# A minibinder against Xenopus tropicalis tRNA methyltransferase 10 homolog C

Target, the SAM-dependent MTase TRM10-type domain: QRWKCVQAMKFGQPLVFDMVYEKNMSRYELENTVCQLMESEGWNRRSTDPFHIYFCSLQPYSMYHKELVKRYIGAWDNVFVTATDKSHVEMFPKEQLVYLTADSPNELKHFDHTKIYIIGSLVDRCQQTGLSLANAKRLNLATARLPLDRYLKWDVGAKNLTLDQMIRILLCLKDTGDWKKALSFVPNRKHDG

Starting binder, 89 residues: MDPDEYFLFFSKDEQEEISKEDDKLMASEEFQKKLADAKNVKDPRERRKRGRKVQNQLGYKALKKIAEKIGDDKMVEALYEEFKEDLKD

The two are predicted to dock like this:
């Protein structure tokens, strides 16, 4: 993935994983989140037109950082992401930022190649508490939610998406503009088409 | 197939030589200008497309040089057929 990953680091649309939620998760939940971040990085790296992934607010010696280093087994320094202790609002103009959260009143209708989407790095159970929406509102950021109700028939609990499911949806939407195709990555056992 | 997939068909020693050639090409005035021109494209989708084209040109030239050195004529032909559209400026 050498040439494609280098191209993404130079030209790719930024996608931010917000790393501020360590205190909001148990050790087990944080480990699960990091596993999902690794899977997300893998799907991104293998895609046709990868995002430039940023891990923002990643503090040195945080449990996020320790678990990433552990899980990558010495390869962490070679992973094609930008890791920084700076927040997304320190890194990017606010007008380009859109915080993705299931609690947003705003439905994402179209993928916008000029925006920088932000995903909270926390397990889906914690997302149901409105935490990521509250954080985005404190910073006066635009927010959006995926149009799951519009395209899928849901059982309770099936609306929770893992981080790797989120990035697979976004990659497909970025490449095709097609919500039906992009939402095919939501598990089918929870909906009837 | 992208250049990274062709890279895997080479031995570890050949991969090292390809990496050295890639570094040389990337540092060249020619490729630095191509990268700068691609970065100046205003439309994000077109900018990424131009950047990918430049990176495919870079991969092609690095892979081709080593394939020619080792006499793998089938690889040279395969690389050209795969990347000929990317070679057009």
């Amino acid at each position: 993935q050498r040439w494609k990953c280098v191209q993404a680091m130079k030209f790719g649309q930024p996608l931010v994983f917000d790393m501020v939620y360590e205190k909001n998760m148990s050790r087990y939940e944080l480990e699960n989140t990091v596993c999902q971040l690794m899977e997300s990085e893998g799907w991104n790296r293998r895609s046709t037109d990868p995002f430039h992934i940023y891990f923002c607010s990643l503090q040195p010696y945080s449990m996020y950082h320790k678990e990433l280093v552990k899980r990558y087994i010495g390869a962490w320094d070679n992973v094609f992401v930008t890791a920084t202790d700076k927040s997304h609002v320190e890194m990017f103009p606010k007008e380009q930022l859109v915080y993705l959260t299931a609690d947003s009143p705003n439905e994402l209708k179209h993928f916008d190649h000029t925006k920088i989407y932000i995903i909270g790095s926390l397990v889906d159970r914690c997302q149901q508490t409105g935490l990521s929406l509250a954080n985005a509102k404190r910073l006066n950021l635009a927010t959006a939610r995926l149009p799951l109700d519009r395209y899928l028939k849901w059982d309770v609990g099936a609306k929770n998406l893992t981080l790797d499911q989120m990035i697979r949806i976004l990659l497909c939407l970025k490449d095709t503009g097609d919500w039906k195709k992009a939402l095919s990555f939501v598990p089918n056992r929870k909906h009837d088409g | 197939m992208d250049p990274d997939e062709y890279f895997l068909f080479f031995s570890k020693d050949e991969q090292e030589e390809i990496s050295k050639e890639d570094d040389k090409l990337m540092a060249s005035e020619e490729f630095q200008k191509k990268l700068a021109d691609a970065k100046n494209v205003k439309d994000p989708r077109e900018r990424r497309k131009r950047g990918r084209k430049v990176q495919n040109q870079l991969g092609y030239k690095a892979l081709k040089k080593i394939a020619e050195k080792i006499g793998d004529d089938k690889m040279v032909e395969a690389l050209y057929e795969e990347f000929k559209e990317d070679l057009k400026d």

The site centres on a target helix bearing Trp3, Gln7 and Phe11, with nearby loops contributing Asp49 and His113. Binder helices 1, 2 and 4 surround Trp3, helix 3 covers Phe11, and helix 4 also reaches the loops. All structures and binding effects here are computed, not measured.

Each candidate is built on the best design so far, called the reference, and compared with it. Mutations are always in the binder.

## The Trp3 pocket and its surroundings

The first candidate is Asp4→Thr/Asp22→Ala/Pro44→Val. Asp4 hydrogen-bonds to the target backbone from Arg2 to Lys4, Asp22 hydrogen-bonds to target Trp3, and Pro44 rests on target Thr114. In terms of predicted binding, this is probably a step backward. Thr4 bonds to Trp3 but loses the backbone bonds, Ala22 and Val44 only graze the target, and the binder shifts. Aspartate may be better suited to capping the start of the target helix.

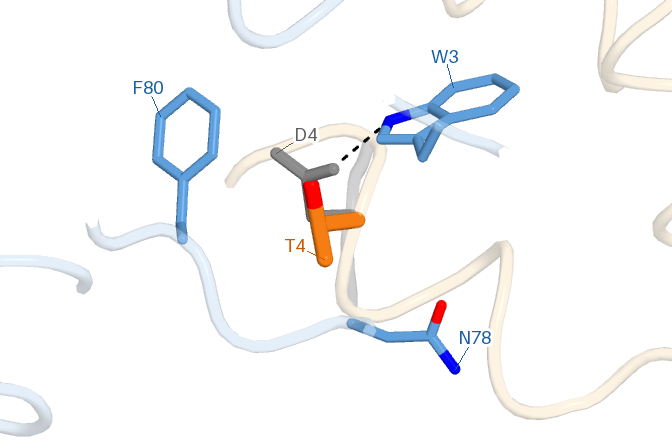
Asp4→Thr near target Trp3, Asn78 and Phe80, with the old binder overlaid on the new pose (old side chain gray, new orange, target residues blue). Each close-up shows one of several predicted models, with close polar atoms joined by dashes; a bond that most other predictions lack is treated as absent in the text.

Asp22→Tyr/Arg52→Thr/Leu58→Val alters the same Trp3 partner, an arginine that lies on target Gln7 and pairs with Asp49, and a leucine that just reaches Trp3. Binding-wise, the variant is predicted to be severely impaired. It cannot be placed reliably on the target, so crowding by tyrosine and loss of the salt bridge are only possible explanations.

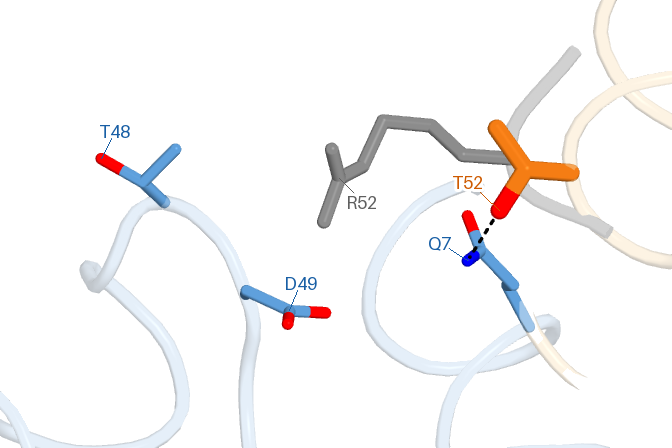
Arg52→Thr with target Gln7, Thr48 and Asp49.

## Phe11 and the neighbouring loops

In Lys39→Ser/Arg45→Ser, the original side chains lie against target Phe11 and His113, respectively. With this pair, predicted binding suffers. No dependable model of the complex emerges, but serine is plausibly too short to reach either ring.

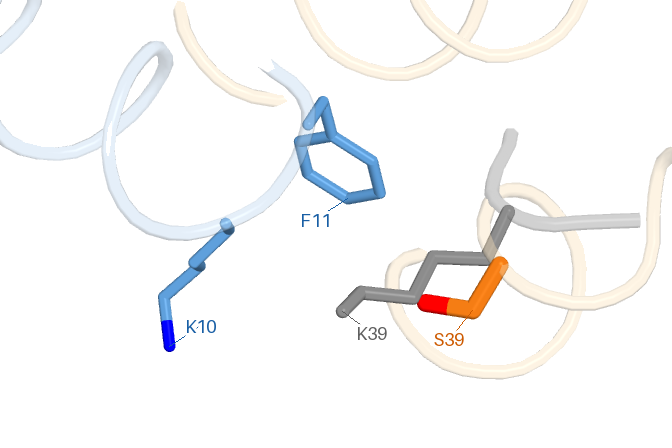
Lys39→Ser with target Lys10 and Phe11.

Next is Asp23→Trp/Arg48→Gly/Leu58→Phe. Asp23 has no lasting contact and Leu58 very little, whereas Arg48 engages target Gln7, Phe11, Gly12, Asp49 and His113. The combination is probably a step backward in computed binding. The binder moves, Gly48 only brushes Phe11, and neither new aromatic residue finds a steady partner. Losing the well-connected arginine seems the likeliest cause.

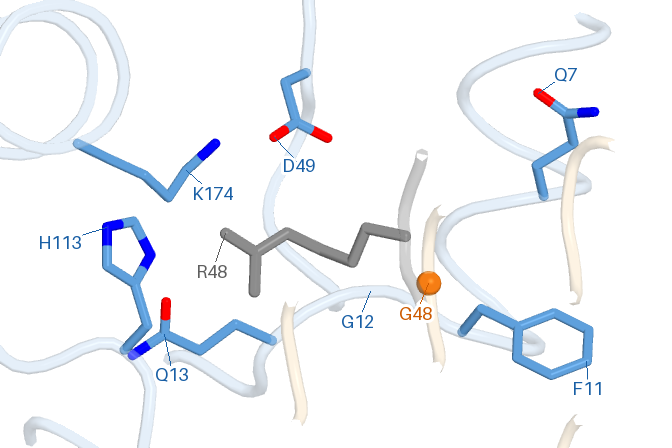
Arg48→Gly amid target Gln7, Phe11, Asp49, His113 and their neighbours.

Asp22→Trp/Arg48→Ser replaces that arginine together with the aspartate bonded to target Trp3. Binding-wise, this variant is modelled as impaired. Its placement is uncertain, though serine presumably cannot span the arginine's contacts, and tryptophan may be too large beside Trp3. The starting design remains the reference.

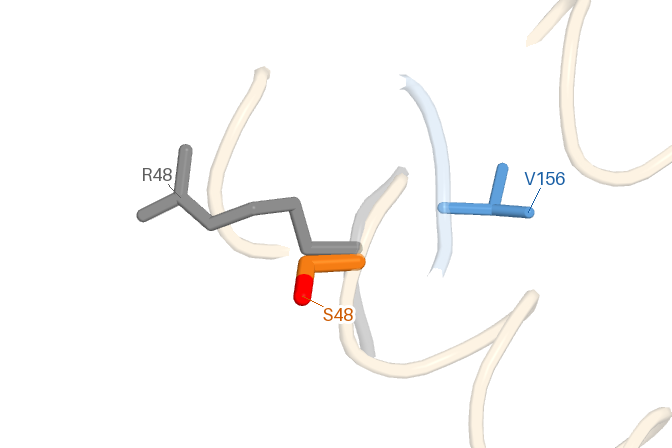
Arg48→Ser near target Val156, with the old binder overlaid on the new pose.

## Along the target helix

Leu8→Glu/Gln55→Leu changes a leucine with no regular target partner and a glutamine that sits against target Gln7. Here predicted binding improves greatly, and the candidate becomes the reference. Glu8 forms a salt bridge with target Arg2, while Leu55 contacts Val6 as well as Gln7. Charge pairing and added nonpolar contact could both contribute, and their effects are not separated.

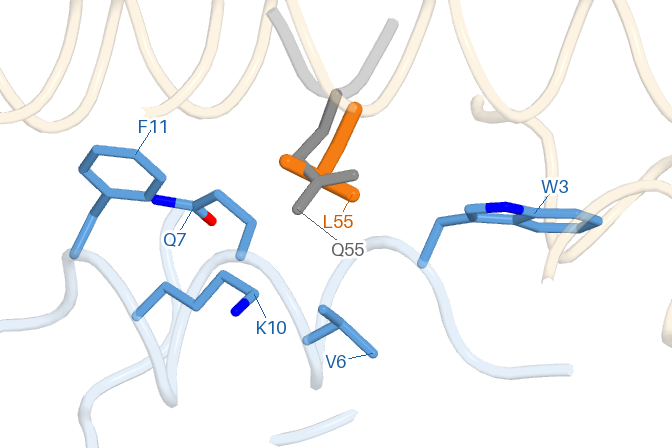
Gln55→Leu with target Trp3, Val6, Gln7, Lys10 and Phe11.

Gly51→Ile/Arg52→Lys acts where Gly51 skims target Gln7 and Phe11, and Arg52 leans on Gln7. In terms of expected binding, this is a large step backward. There is no trustworthy bound arrangement to inspect. Glycine may let the two helices approach closely, leaving no room for a branched side chain.

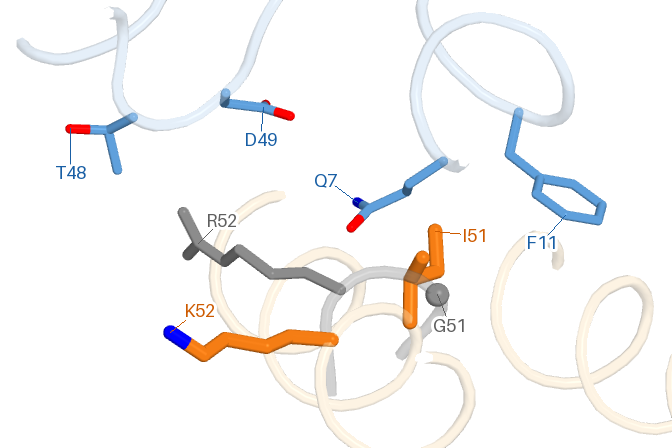
Gly51→Ile/Arg52→Lys with target Gln7, Phe11, Thr48 and Asp49.

In Asp22→Ser/Met26→Glu/Leu35→Phe, Asp22 starts out bonded to target Trp3, Met26 lightly touches target Val6 and Lys10, and Leu35 covers target Phe11. Binding-wise, the variant is predicted to be improved, and all three mutations pass into the reference. Ser22 keeps the hydrogen bond, Glu26 gains a salt bridge with Lys10, and Phe35 contacts both Lys10 and Phe11. The new charge pair is a plausible source of the gain, although it is not tested alone.

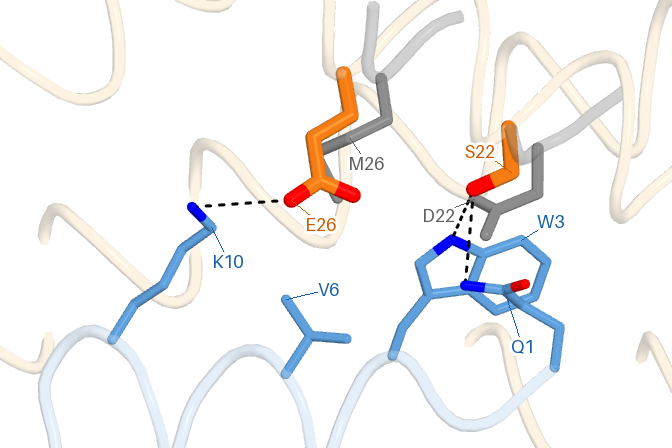
Asp22→Ser/Met26→Glu with target Gln1, Trp3, Val6 and Lys10.

## The helix cap and His113

Pro3→Val/Asp4→Gln/Arg45→Gln replaces the proline against target Trp3, the aspartate bonded to the backbone of Trp3 and Lys4, and the arginine against His113. With these mutations, computed binding suffers badly. The complex is too uncertain to show new contacts. Glutamine is longer than aspartate and uncharged, so it may cap the target helix poorly.

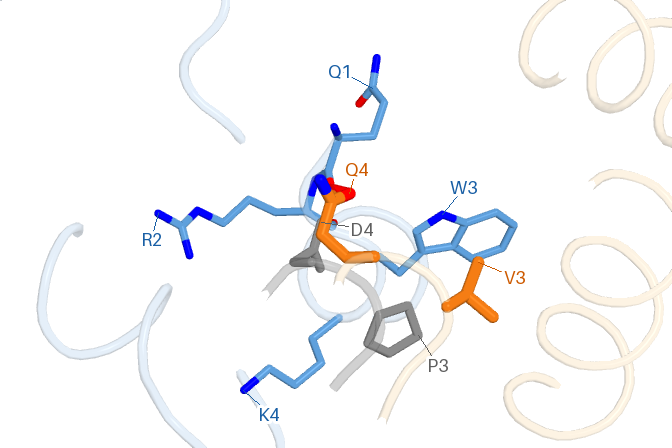
Pro3→Val/Asp4→Gln with target Gln1, Arg2, Trp3 and Lys4.

Arg45→Glu/Leu55→Val reverses the charge beside target His113 and shortens a residue touching target Trp3, Val6 and Gln7. For predicted binding, it is a long step backward from the reference. Glu45 holds no steady contact, and Val55 keeps Trp3 and Gln7 but loses Val6. A negative charge may be unwelcome near the loop region that includes target Asp49, though this candidate alone cannot distinguish the two mutations.

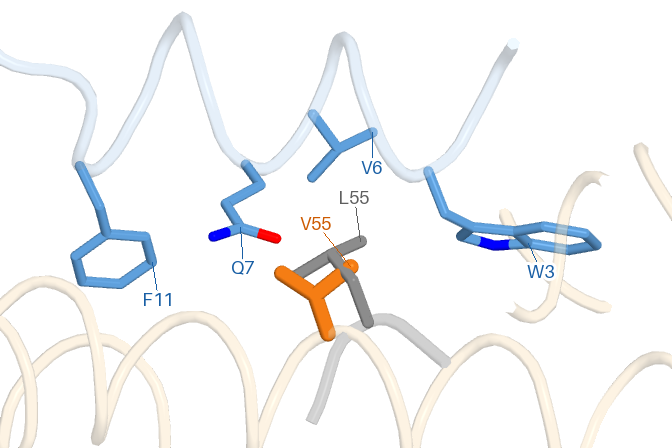
Leu55→Val with target Trp3, Val6, Gln7 and Phe11.

## Around binder helix 4

In Ile18→Val/Gly51→Leu/Leu58→Val, Ile18 and Leu58 both flank target Trp3 in the reference, and Gly51 just meets target Phe11. Binding-wise, the variant is expected to be heavily impaired, and it has no reliable position on the target. The smaller side chains may loosen the Trp3 pocket, while bulk at position 51 may again hold the helices apart.

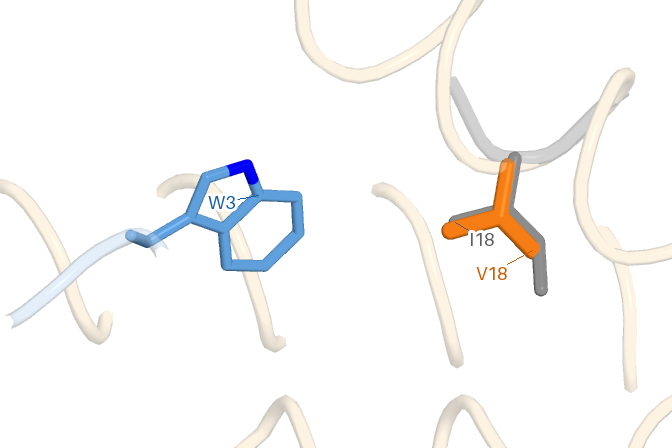
Ile18→Val near target Trp3, with the old binder overlaid on the new pose.

Phe35→Leu/Leu55→Met changes the ring over target Lys10 and Phe11 and the leucine against target Trp3, Val6 and Gln7. Modelled binding is essentially unaffected, so the reference stays. Leu35 reaches the same partners as phenylalanine, and Met55 retains Val6 and Gln7. Both positions appear to accept more than one hydrophobic shape.

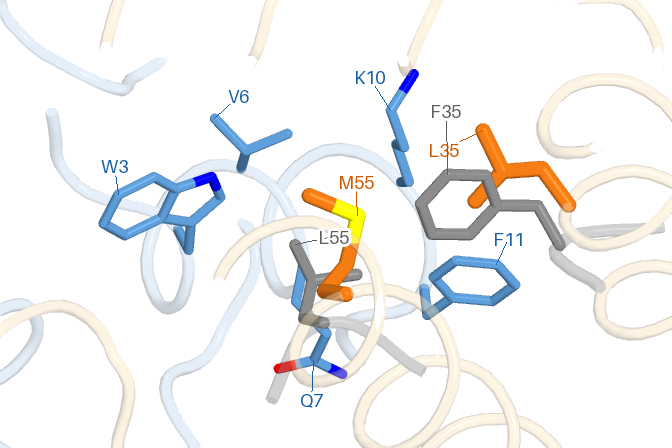
Phe35→Leu/Leu55→Met with target Trp3, Val6, Gln7, Lys10 and Phe11.

Pro3→Met/Arg52→Asn/Leu55→Val involves the proline on target Trp3, the arginine on target Gln7, and the leucine touching both of these and Val6. In terms of predicted binding, it is neither a clear gain nor a clear loss, and it is not kept. Met3 stays on Trp3, Asn52 contacts Gln7 and adds a backbone hydrogen bond, and Val55 touches Trp3, Gln7 and Phe11. Binder Phe7 and Ile18 lose contact with Trp3, so gains and losses may cancel.

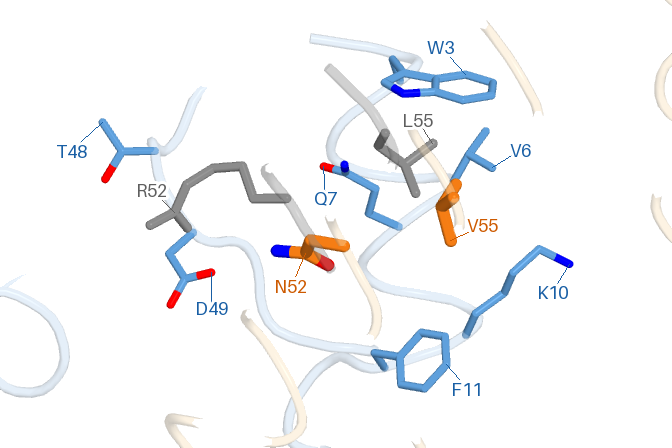
Arg52→Asn/Leu55→Val with target residues including Trp3, Gln7, Phe11 and Asp49.

Arg45→Lys/Leu55→Val replaces the arginine against target His113 and the leucine spanning target Trp3, Val6 and Gln7. With this pair, predicted binding improves, and the candidate becomes the reference. Lys45 stays on His113, Val55 contacts Trp3 and Gln7, and binder Arg52 now reaches target Thr48. These small changes do not clearly explain the gain. However, the design differs from the Arg45→Glu/Leu55→Val candidate only at position 45, where the predictions thus strongly prefer lysine to glutamate.

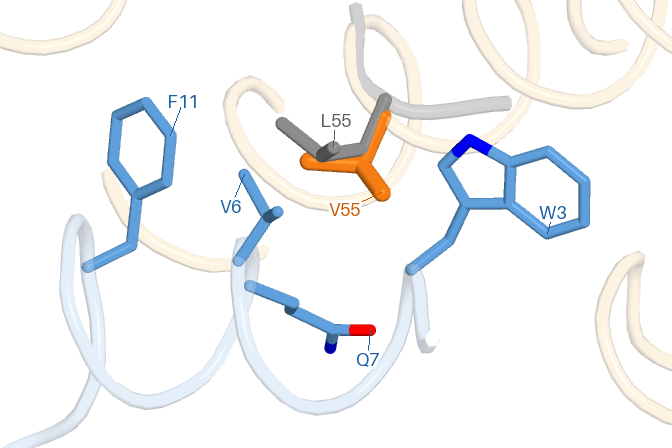
Leu55→Val beside target Trp3, Val6, Gln7 and Phe11.

## The whole interface

The best design carries Leu8→Glu/Asp22→Ser/Met26→Glu/Leu35→Phe/Arg45→Lys/Gln55→Val. It has a confidently modelled interface and is predicted to bind far better than the start.

Its sequence: MDPDEYFEFFSKDEQEEISKESDKLEASEEFQKKFADAKNVKDPKERRKRGRKVVNQLGYKALKKIAEKIGDDKMVEALYEEFKEDLKD

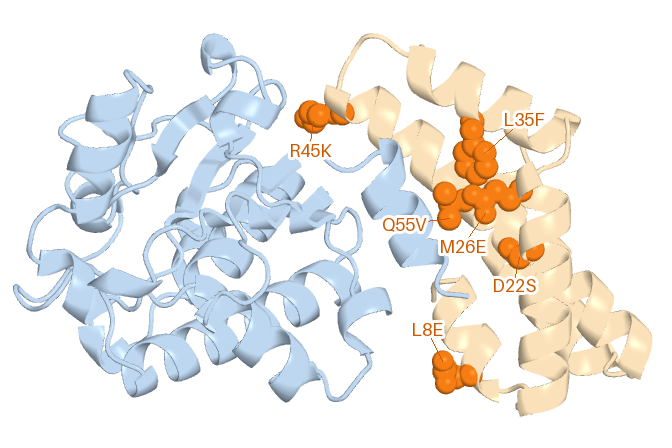
The final complex, with the target pale blue, the binder pale orange, and side chains that differ from the start as orange spheres.

The predictions favor enclosing target Trp3 with nonpolar side chains, here binder Pro3, Phe7, Ile18, Val55, Leu58 and Leu63, plus a small hydrogen-bonding residue at 22. They also favor keeping Asp4 at the start of the target helix and placing acids opposite its lysines: binder Asp2 with Lys4, and Glu26 with Lys10. The salt bridge from Glu8 is less dependable and is absent from the final model.

Further along the binder, leucine or phenylalanine at 35 covers target Phe11 alongside Ala38 and Lys39, and position 55 accepts leucine, methionine or valine. At the target loops, the predictions favor Arg48 paired with Asp49 and a long, positive residue at 45 against His113.

The clearest thing to avoid is glutamate at 45. Bulk at 51, large aromatics at 22, replacing Asp4 and shortening Arg48 also accompany poorer predicted binding, although each is seen only together with other mutations.